# Editing a minibinder against a Strongyloidea serpin domain-containing protein

The target is a serpin domain-containing protein from Strongyloidea, possibly a single domain of it.

Target sequence: MGKEAWTSFGYSEQSNPFLYVVVPKRLRNANVFEQLRQNSKELITHHDLHATLKDILYHQSTSNFTEVDFKVFDKNLRGSSLLRRFQAGKRRNCKTLPIPFQFCICQYEKRDVTEGTLKNILGQFAVEQLAAFLEAQNVTSMCEKIKLQKVEAKQYQSTKINNLPNNTNFFEVTFEVAAPAKGKFQIPIRREQGQLDLGGALFTRMDKYGKNGDCMKNDLLRPYCTCKNESVLSRTSTNS

Starting binder sequence: SRREKRREEIEKIRKLKSPEEMAERLEDLADRDDDTIYILAKSRSGGPLIFFVYDEDVMSLSLPHPNFILF

Predicted starting complex, target first:
Amino acid sequence: MGKEAWTSFGYSEQSNPFLYVVVPKRLRNANVFEQLRQNSKELITHHDLHATLKDILYHQSTSNFTEVDFKVFDKNLRGSSLLRRFQAGKRRNCKTLPIPFQFCICQYEKRDVTEGTLKNILGQFAVEQLAAFLEAQNVTSMCEKIKLQKVEAKQYQSTKINNLPNNTNFFEVTFEVAAPAKGKFQIPIRREQGQLDLGGALFTRMDKYGKNGDCMKNDLLRPYCTCKNESVLSRTSTNS
Amino acid sequence: SRREKRREEIEKIRKLKSPEEMAERLEDLADRDDDTIYILAKSRSGGPLIFFVYDEDVMSLSLPHPNFILF
Repeated sequence: MGKEAWTSFGYSEQSNPFLYVVVPKRLRNANVFEQLRQNSKELITHHDLHATLKDILYHQSTSNFTEVDFKVFDKNLRGSSLLRRFQAGKRRNCKTLPIPFQFCICQYEKRDVTEGTLKNILGQFAVEQLAAFLEAQNVTSMCEKIKLQKVEAKQYQSTKINNLPNNTNFFEVTFEVAAPAKGKFQIPIRREQGQLDLGGALFTRMDKYGKNGDCMKNDLLRPYCTCKNESVLSRTSTNS
Repeated sequence: SRREKRREEIEKIRKLKSPEEMAERLEDLADRDDDTIYILAKSRSGGPLIFFVYDEDVMSLSLPHPNFILF
């Protein structure tokens, strides 16, 4: 009764994001709670959560939670308070919100990358980044080497993506890792002024991996590591 | 104190498996405290984050960076 929930952050199923805002009794009949209820139907971002915290701490505290009109808190703040009406005349969707594109379910159109050279560059970058991720976790010696087998890529049509710097392109890269590691993964890759990066994106494993990652102490790493036979035997047969 | 008691209750709530049950228990806390808004969100570490907002005892907390709050 005194809470509202959001699950529309555009995450993959494995992340299952949520947000609950729970208000005290004195606010449950207030206009801010009705506004929360109305806003719970909208797409929101973590910038909106930050703006809401700022609104509570620095603005609603002085108004005793009576303000529901749209407010810009800071020119550098990309979010809107959930306690207030959103900007009039602005729809909230993947085109209008400052969402990293990999977290938005509203699809921008994608076209196949047909140039073999570009596909190979994107694929090689992707396997290098996956290998670097494992190295950063200090598990590389336990894992089969990551080598590119196949790559497909699609390019997002950037004319519809808000707030992009010039010379910014986004790709959806699907790649397969060669035996013995194997595995099919998908990762968004950003190209900005000729430089590639992941922008904080996470790899998605597209195929089953069974027990291949069982040498990983951290279960979050199991999709990414195909354990060497020696590593599996060492973990399961010799150590407690 | 009221702050210590609330912290103890939240540590119990963090151990629940269902986010829906966590939210229900936070609503029970909010029924007893007219000054506190609770926010429950999923973190990147896989554990839920619970913020105390508009509680004089915790108003000194720094706001987390937007990218850190949810993921």

All structures and binding outcomes here are computed predictions, and none comes from an experiment.

1. Q: Is N67Y predicted to make the binder a weaker binder of the target? A: No, predicted binding is about the same. Binder position 67 lies in a loop, and neither asparagine nor tyrosine keeps a steady contact with the target, so the new ring seems to have nothing to work with. Elsewhere, binder A23 loses touch with target K3, and binder E27 with target M1, at no evident cost. The starting binder remains the parent sequence.

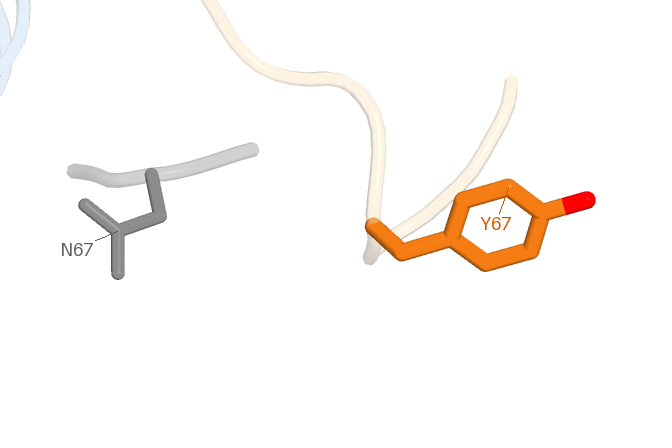
N67Y with the old binder overlaid on the new pose and no target residue near enough to draw; in the close-ups, old side chains are gray, new ones orange and target residues blue. These views use one predicted model apiece and draw its polar contacts as dashes; the text follows the consensus of the predictions, so the two can differ.

2. Q: Does E56G raise, lower, or preserve predicted binding? A: It raises it. This binder loop position has no steady target contact before or after the edit, but nearby binder M59 now rests against L53 and I56 on a target helix. Glycine allows backbone angles that glutamate disfavors, so it may let the loop bring the methionine onto this hydrophobic patch. E56G joins the parent sequence.

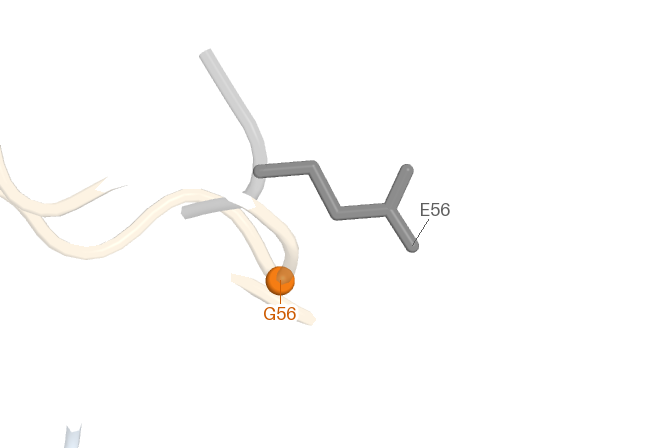
E56G with the old binder overlaid on the new pose and no target residue within drawing range.

3. Q: Does A23W bring about stronger predicted binding than the parent sequence has? A: No, predicted binding weakens sharply. A23, on the binder's second helix, sits against target K3 and Y20. Tryptophan keeps those partners and reaches E4 and A5, while binder P19 picks up target Y20. The added contacts do not explain the loss, though a ring this large may be hard to fit where a methyl group sufficed. A23 stays.

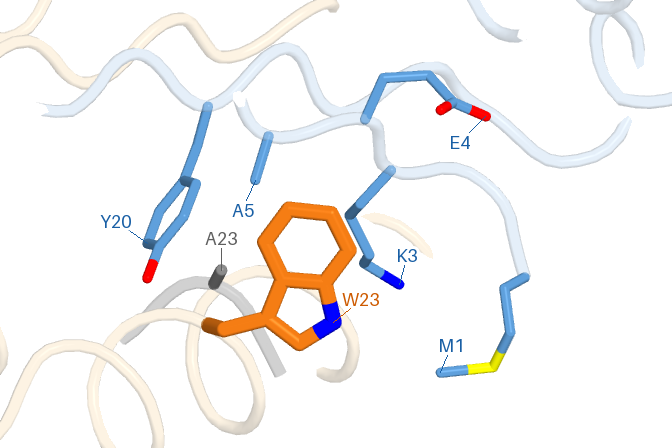
A23W with target M1, K3, E4, A5 and Y20.

4. Q: Is Y38M likely to improve, impair, or maintain binding? A: It likely impairs it, by a wide margin. Y38 belongs to the binder's first strand and forms a backbone-to-backbone hydrogen bond with target V22. Methionine keeps the bond and adds side-chain contact with V22, but the pose shifts. Binder I37, A41 and F52 gain target P24, L19 and I56, respectively, while binder M59 leaves target L53 and I56. The tyrosine may help hold the binder in register. The edit is dropped.

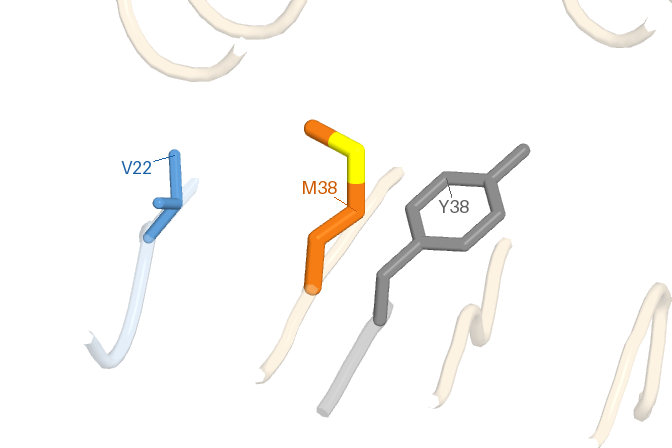
Y38M beside target V22.

5. Q: Is Y38E expected to make the binder a weaker one? A: Yes, much weaker in the prediction. The parent's backbone bond to target V22 has no counterpart to inspect, because the variant cannot be placed reliably on the target. Glutamate favors strands less than tyrosine does and brings a charge close to a hydrophobic residue. Since uncharged methionine also fares badly, losing the aromatic ring may be the shared problem. Y38 stays.

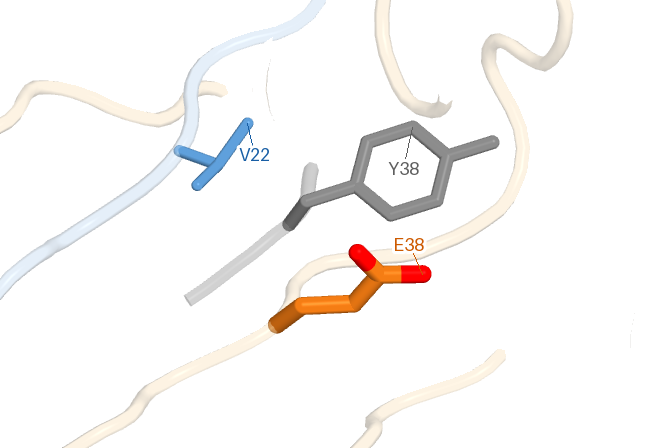
Y38E beside target V22.

6. Q: Does R44N raise, lower, or preserve modelled binding? A: It roughly preserves it. From a binder loop, R44 leans on target P17 and F103. Asparagine keeps both and also touches Y11. This suggests that the position needs neither arginine's length nor its positive charge. With no clear gain, the parent sequence keeps R44.

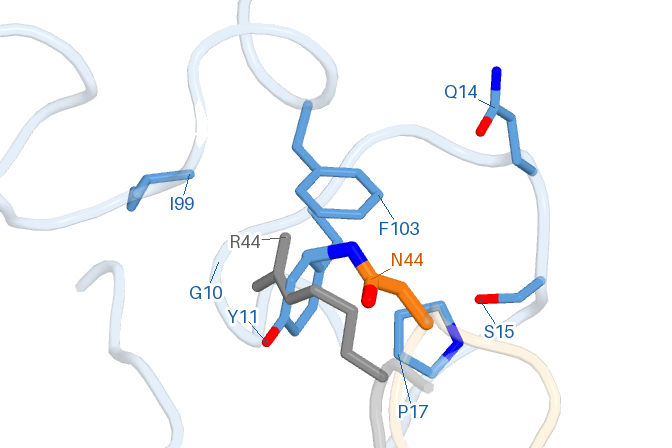
R44N among target G10, Y11, Q14, S15, P17, I99 and F103.

7. Q: Is P19L predicted to bind more strongly than the parent sequence? A: No, far more weakly. P19, in the binder's second helix, lies against target F18, and leucine does the same, so the contacts leave the drop unexplained. Proline's compact, rigid ring may suit both the start of the helix and the aromatic surface opposite it better than a longer, more mobile side chain. P19 is retained.

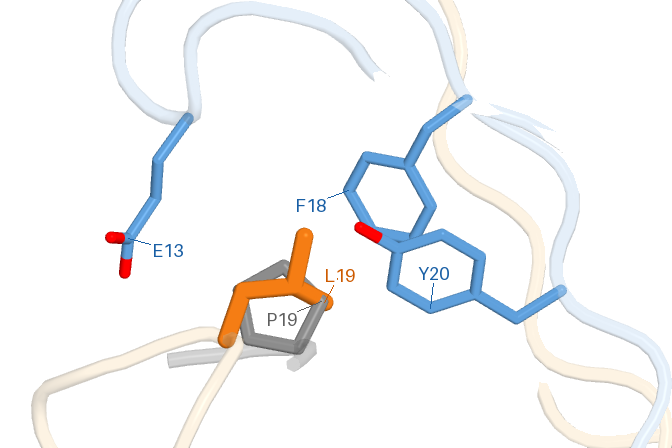
P19L with target E13, F18 and Y20.

8. Q: Would Y54F be expected to improve, impair, or maintain binding? A: It likely impairs it. Y54, on the binder's second strand, meets target I56 and F65. Phenylalanine keeps these and adds L57, and binder I39 gains target L53. However, the pose moves, separating binder L26 from target V22 and binder M59 from target L53 and I56. The edit removes only a hydroxyl, so that group may help set the ring's position, although no hydrogen bond from it to the target is seen. Y54 stays.

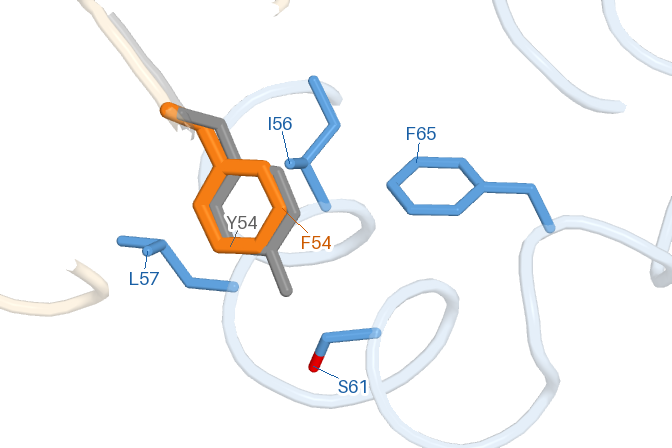
Y54F with target I56, L57, S61 and F65.

9. Q: Does I39E make this a weaker binder in the prediction? A: Yes, far weaker. I39 extends from the binder's first strand to target V21 and L49, bridging a target strand and helix. With glutamate, no trustworthy arrangement of the complex emerges. A likely reason is the cost of stripping water from a carboxylate and burying it among hydrophobic side chains. The edit is not carried forward.

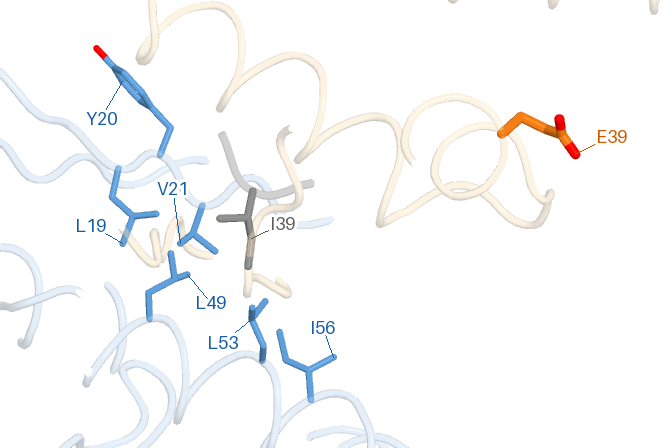
I39E overlaid on the parent's pose, with target L19, Y20, V21, L49, L53 and I56.

10. Q: Is F52H predicted to raise, lower, or preserve binding? A: It preserves it, more or less. F52, on the binder's second strand, touches target L53, whereas the more polar histidine has no lasting partner. The pose shifts, and binder E27, I37 and K42 gain target V22, I56 and Q14, respectively. Meanwhile binder L26, R44 and L49 lose target V22, P17 and F18. These changes may simply offset each other. The parent sequence keeps F52.

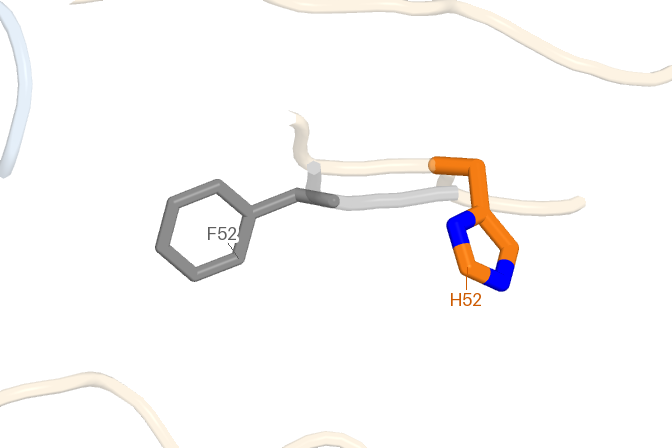
F52H with the old binder overlaid on the new pose and no target residue close enough to show.

11. Q: Does A23E give stronger computed binding than the parent sequence? A: No, computed binding falls steeply. Alanine's contacts with target K3 and Y20 disappear, and glutamate forms no steady replacement, even with the lysine. In the shifted pose, binder P19, L26 and D31 come away from target F18, V22 and K25, respectively. Binder L26 finds target Y20, A30 hydrogen-bonds through its backbone to target R28, and D35 presses against target R26, apparently without making up the loss. Taken with A23W, this suggests that the site prefers a small side chain. A23 stays.

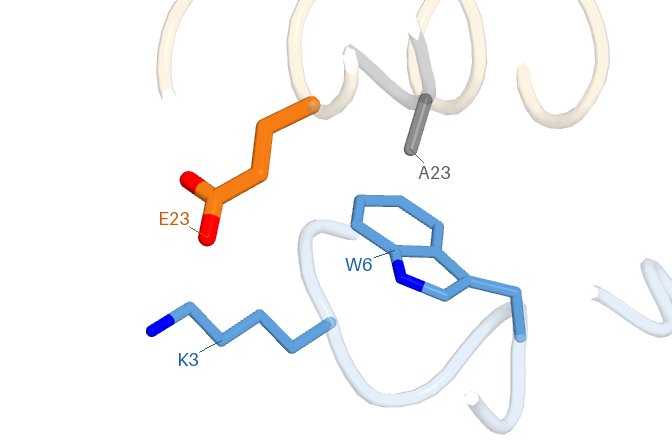
A23E with the old binder overlaid on the new pose, showing target K3 and W6.

12. Q: Is S43F likely to improve, impair, or maintain binding? A: It likely improves it. S43, in the loop after the binder's first strand, only grazes target P17. Phenylalanine settles against H46 and L49 on a target helix, while binder R44 gives up target P17. The ring plausibly covers surface that serine is too small to reach, extending the hydrophobic patch that binder I39 forms with target L49. S43F joins E56G in the parent sequence.

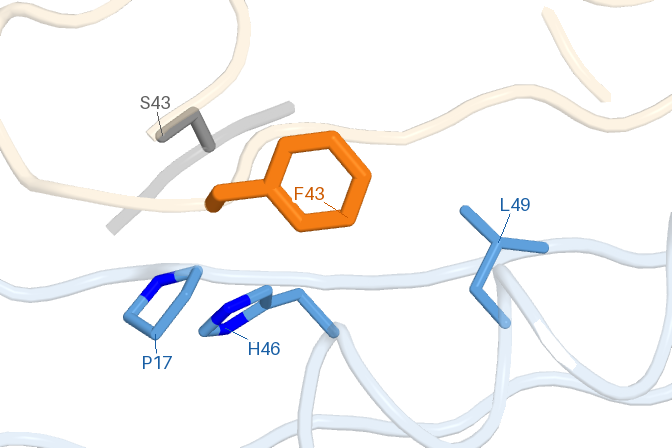
S43F with target P17, H46 and L49.

13. Q: Is A30V predicted to weaken binding? A: Yes, greatly. A30, on the binder's second helix, lightly brushes target V22, V23, P24, K25 and R28. Valine makes firmer contact with V22 and P24, but binder D34 no longer rests on target R26, nor binder L40 on target Y20. A branched side chain may act as a wedge in this close approach, and valine is also less suited to a helix than alanine. A30 is kept.

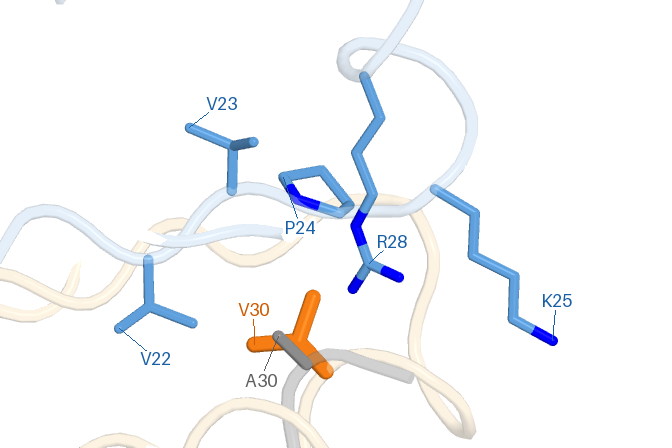
A30V with target V22, V23, P24, K25 and R28.

14. Q: Does F71L raise, lower, or preserve expected binding? A: It leaves it about level. F71, the binder's last residue, touches target Y11 and H46 in the starting design but has no steady contact in the current parent. Leucine has none either, which suggests that the tail now contributes little. The parent sequence is unchanged.

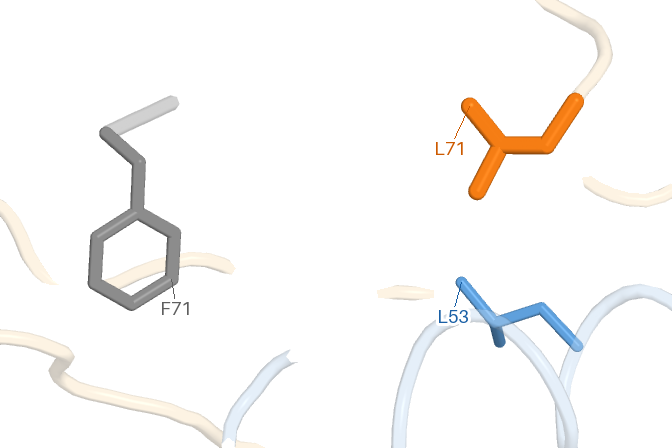
F71L with the old binder overlaid on the new pose, showing target L53.

15. Q: Does V53L bring about stronger modelled binding than the parent's? A: No, modelled binding is much weaker. Neither residue at this position on the binder's second strand holds a target contact. Elsewhere, binder R44 gains target F103, while binder D34 loses its packing against target R26 and binder F52 loses target L49. The effect is probably indirect: leucine is larger and less inclined to form strands, and may disturb the fold that presents those residues. V53 stays.

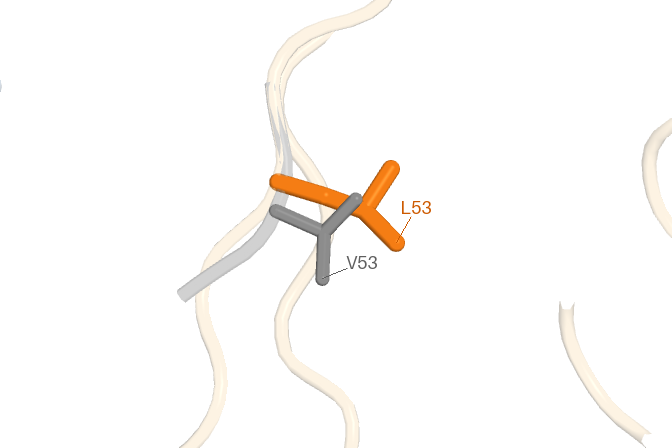
V53L, with no target residue near enough to draw.

The best design overall carries S43F/E56G. It is predicted to bind far better than the starting binder, and its interface is modelled with confidence.

Final binder sequence: SRREKRREEIEKIRKLKSPEEMAERLEDLADRDDDTIYILAKFRSGGPLIFFVYDGDVMSLSLPHPNFILF

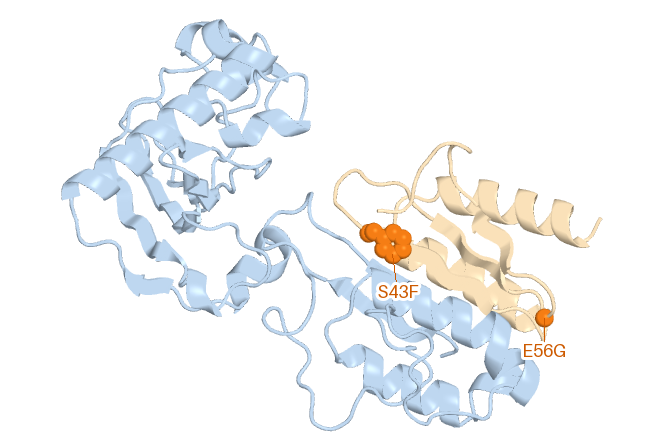
The final complex, with the target in pale blue, the binder in pale orange and the side chains changed from the start as orange spheres.

For this target, the predictions favor a binder strand that pairs, through the backbones of Y38, L40 and K42, with target V22, Y20 and F18. They also favor hydrophobic cover for target H46, L49, L53, I56, L57 and F65, supplied by binder I37, I39, F43, F52, Y54 and M59. An aromatic ring suits position 43, tyrosine is preferred at 38 and 54, and glycine at 56 appears to help M59 into place.

On the binder's helix, the predictions favor proline at 19 and small side chains at 23 and 30. Acidic binder residues E27, D31 and D35 form modelled salt bridges with target K3, R28 and R26, respectively, though no edit tests them. Binder positions 44, 52, 67 and 71 tolerate the substitutions tried. The predictions argue against charge at 38 or 39, added bulk at 23, 30 or 53, and taking extra contacts alone as a sign of a better design.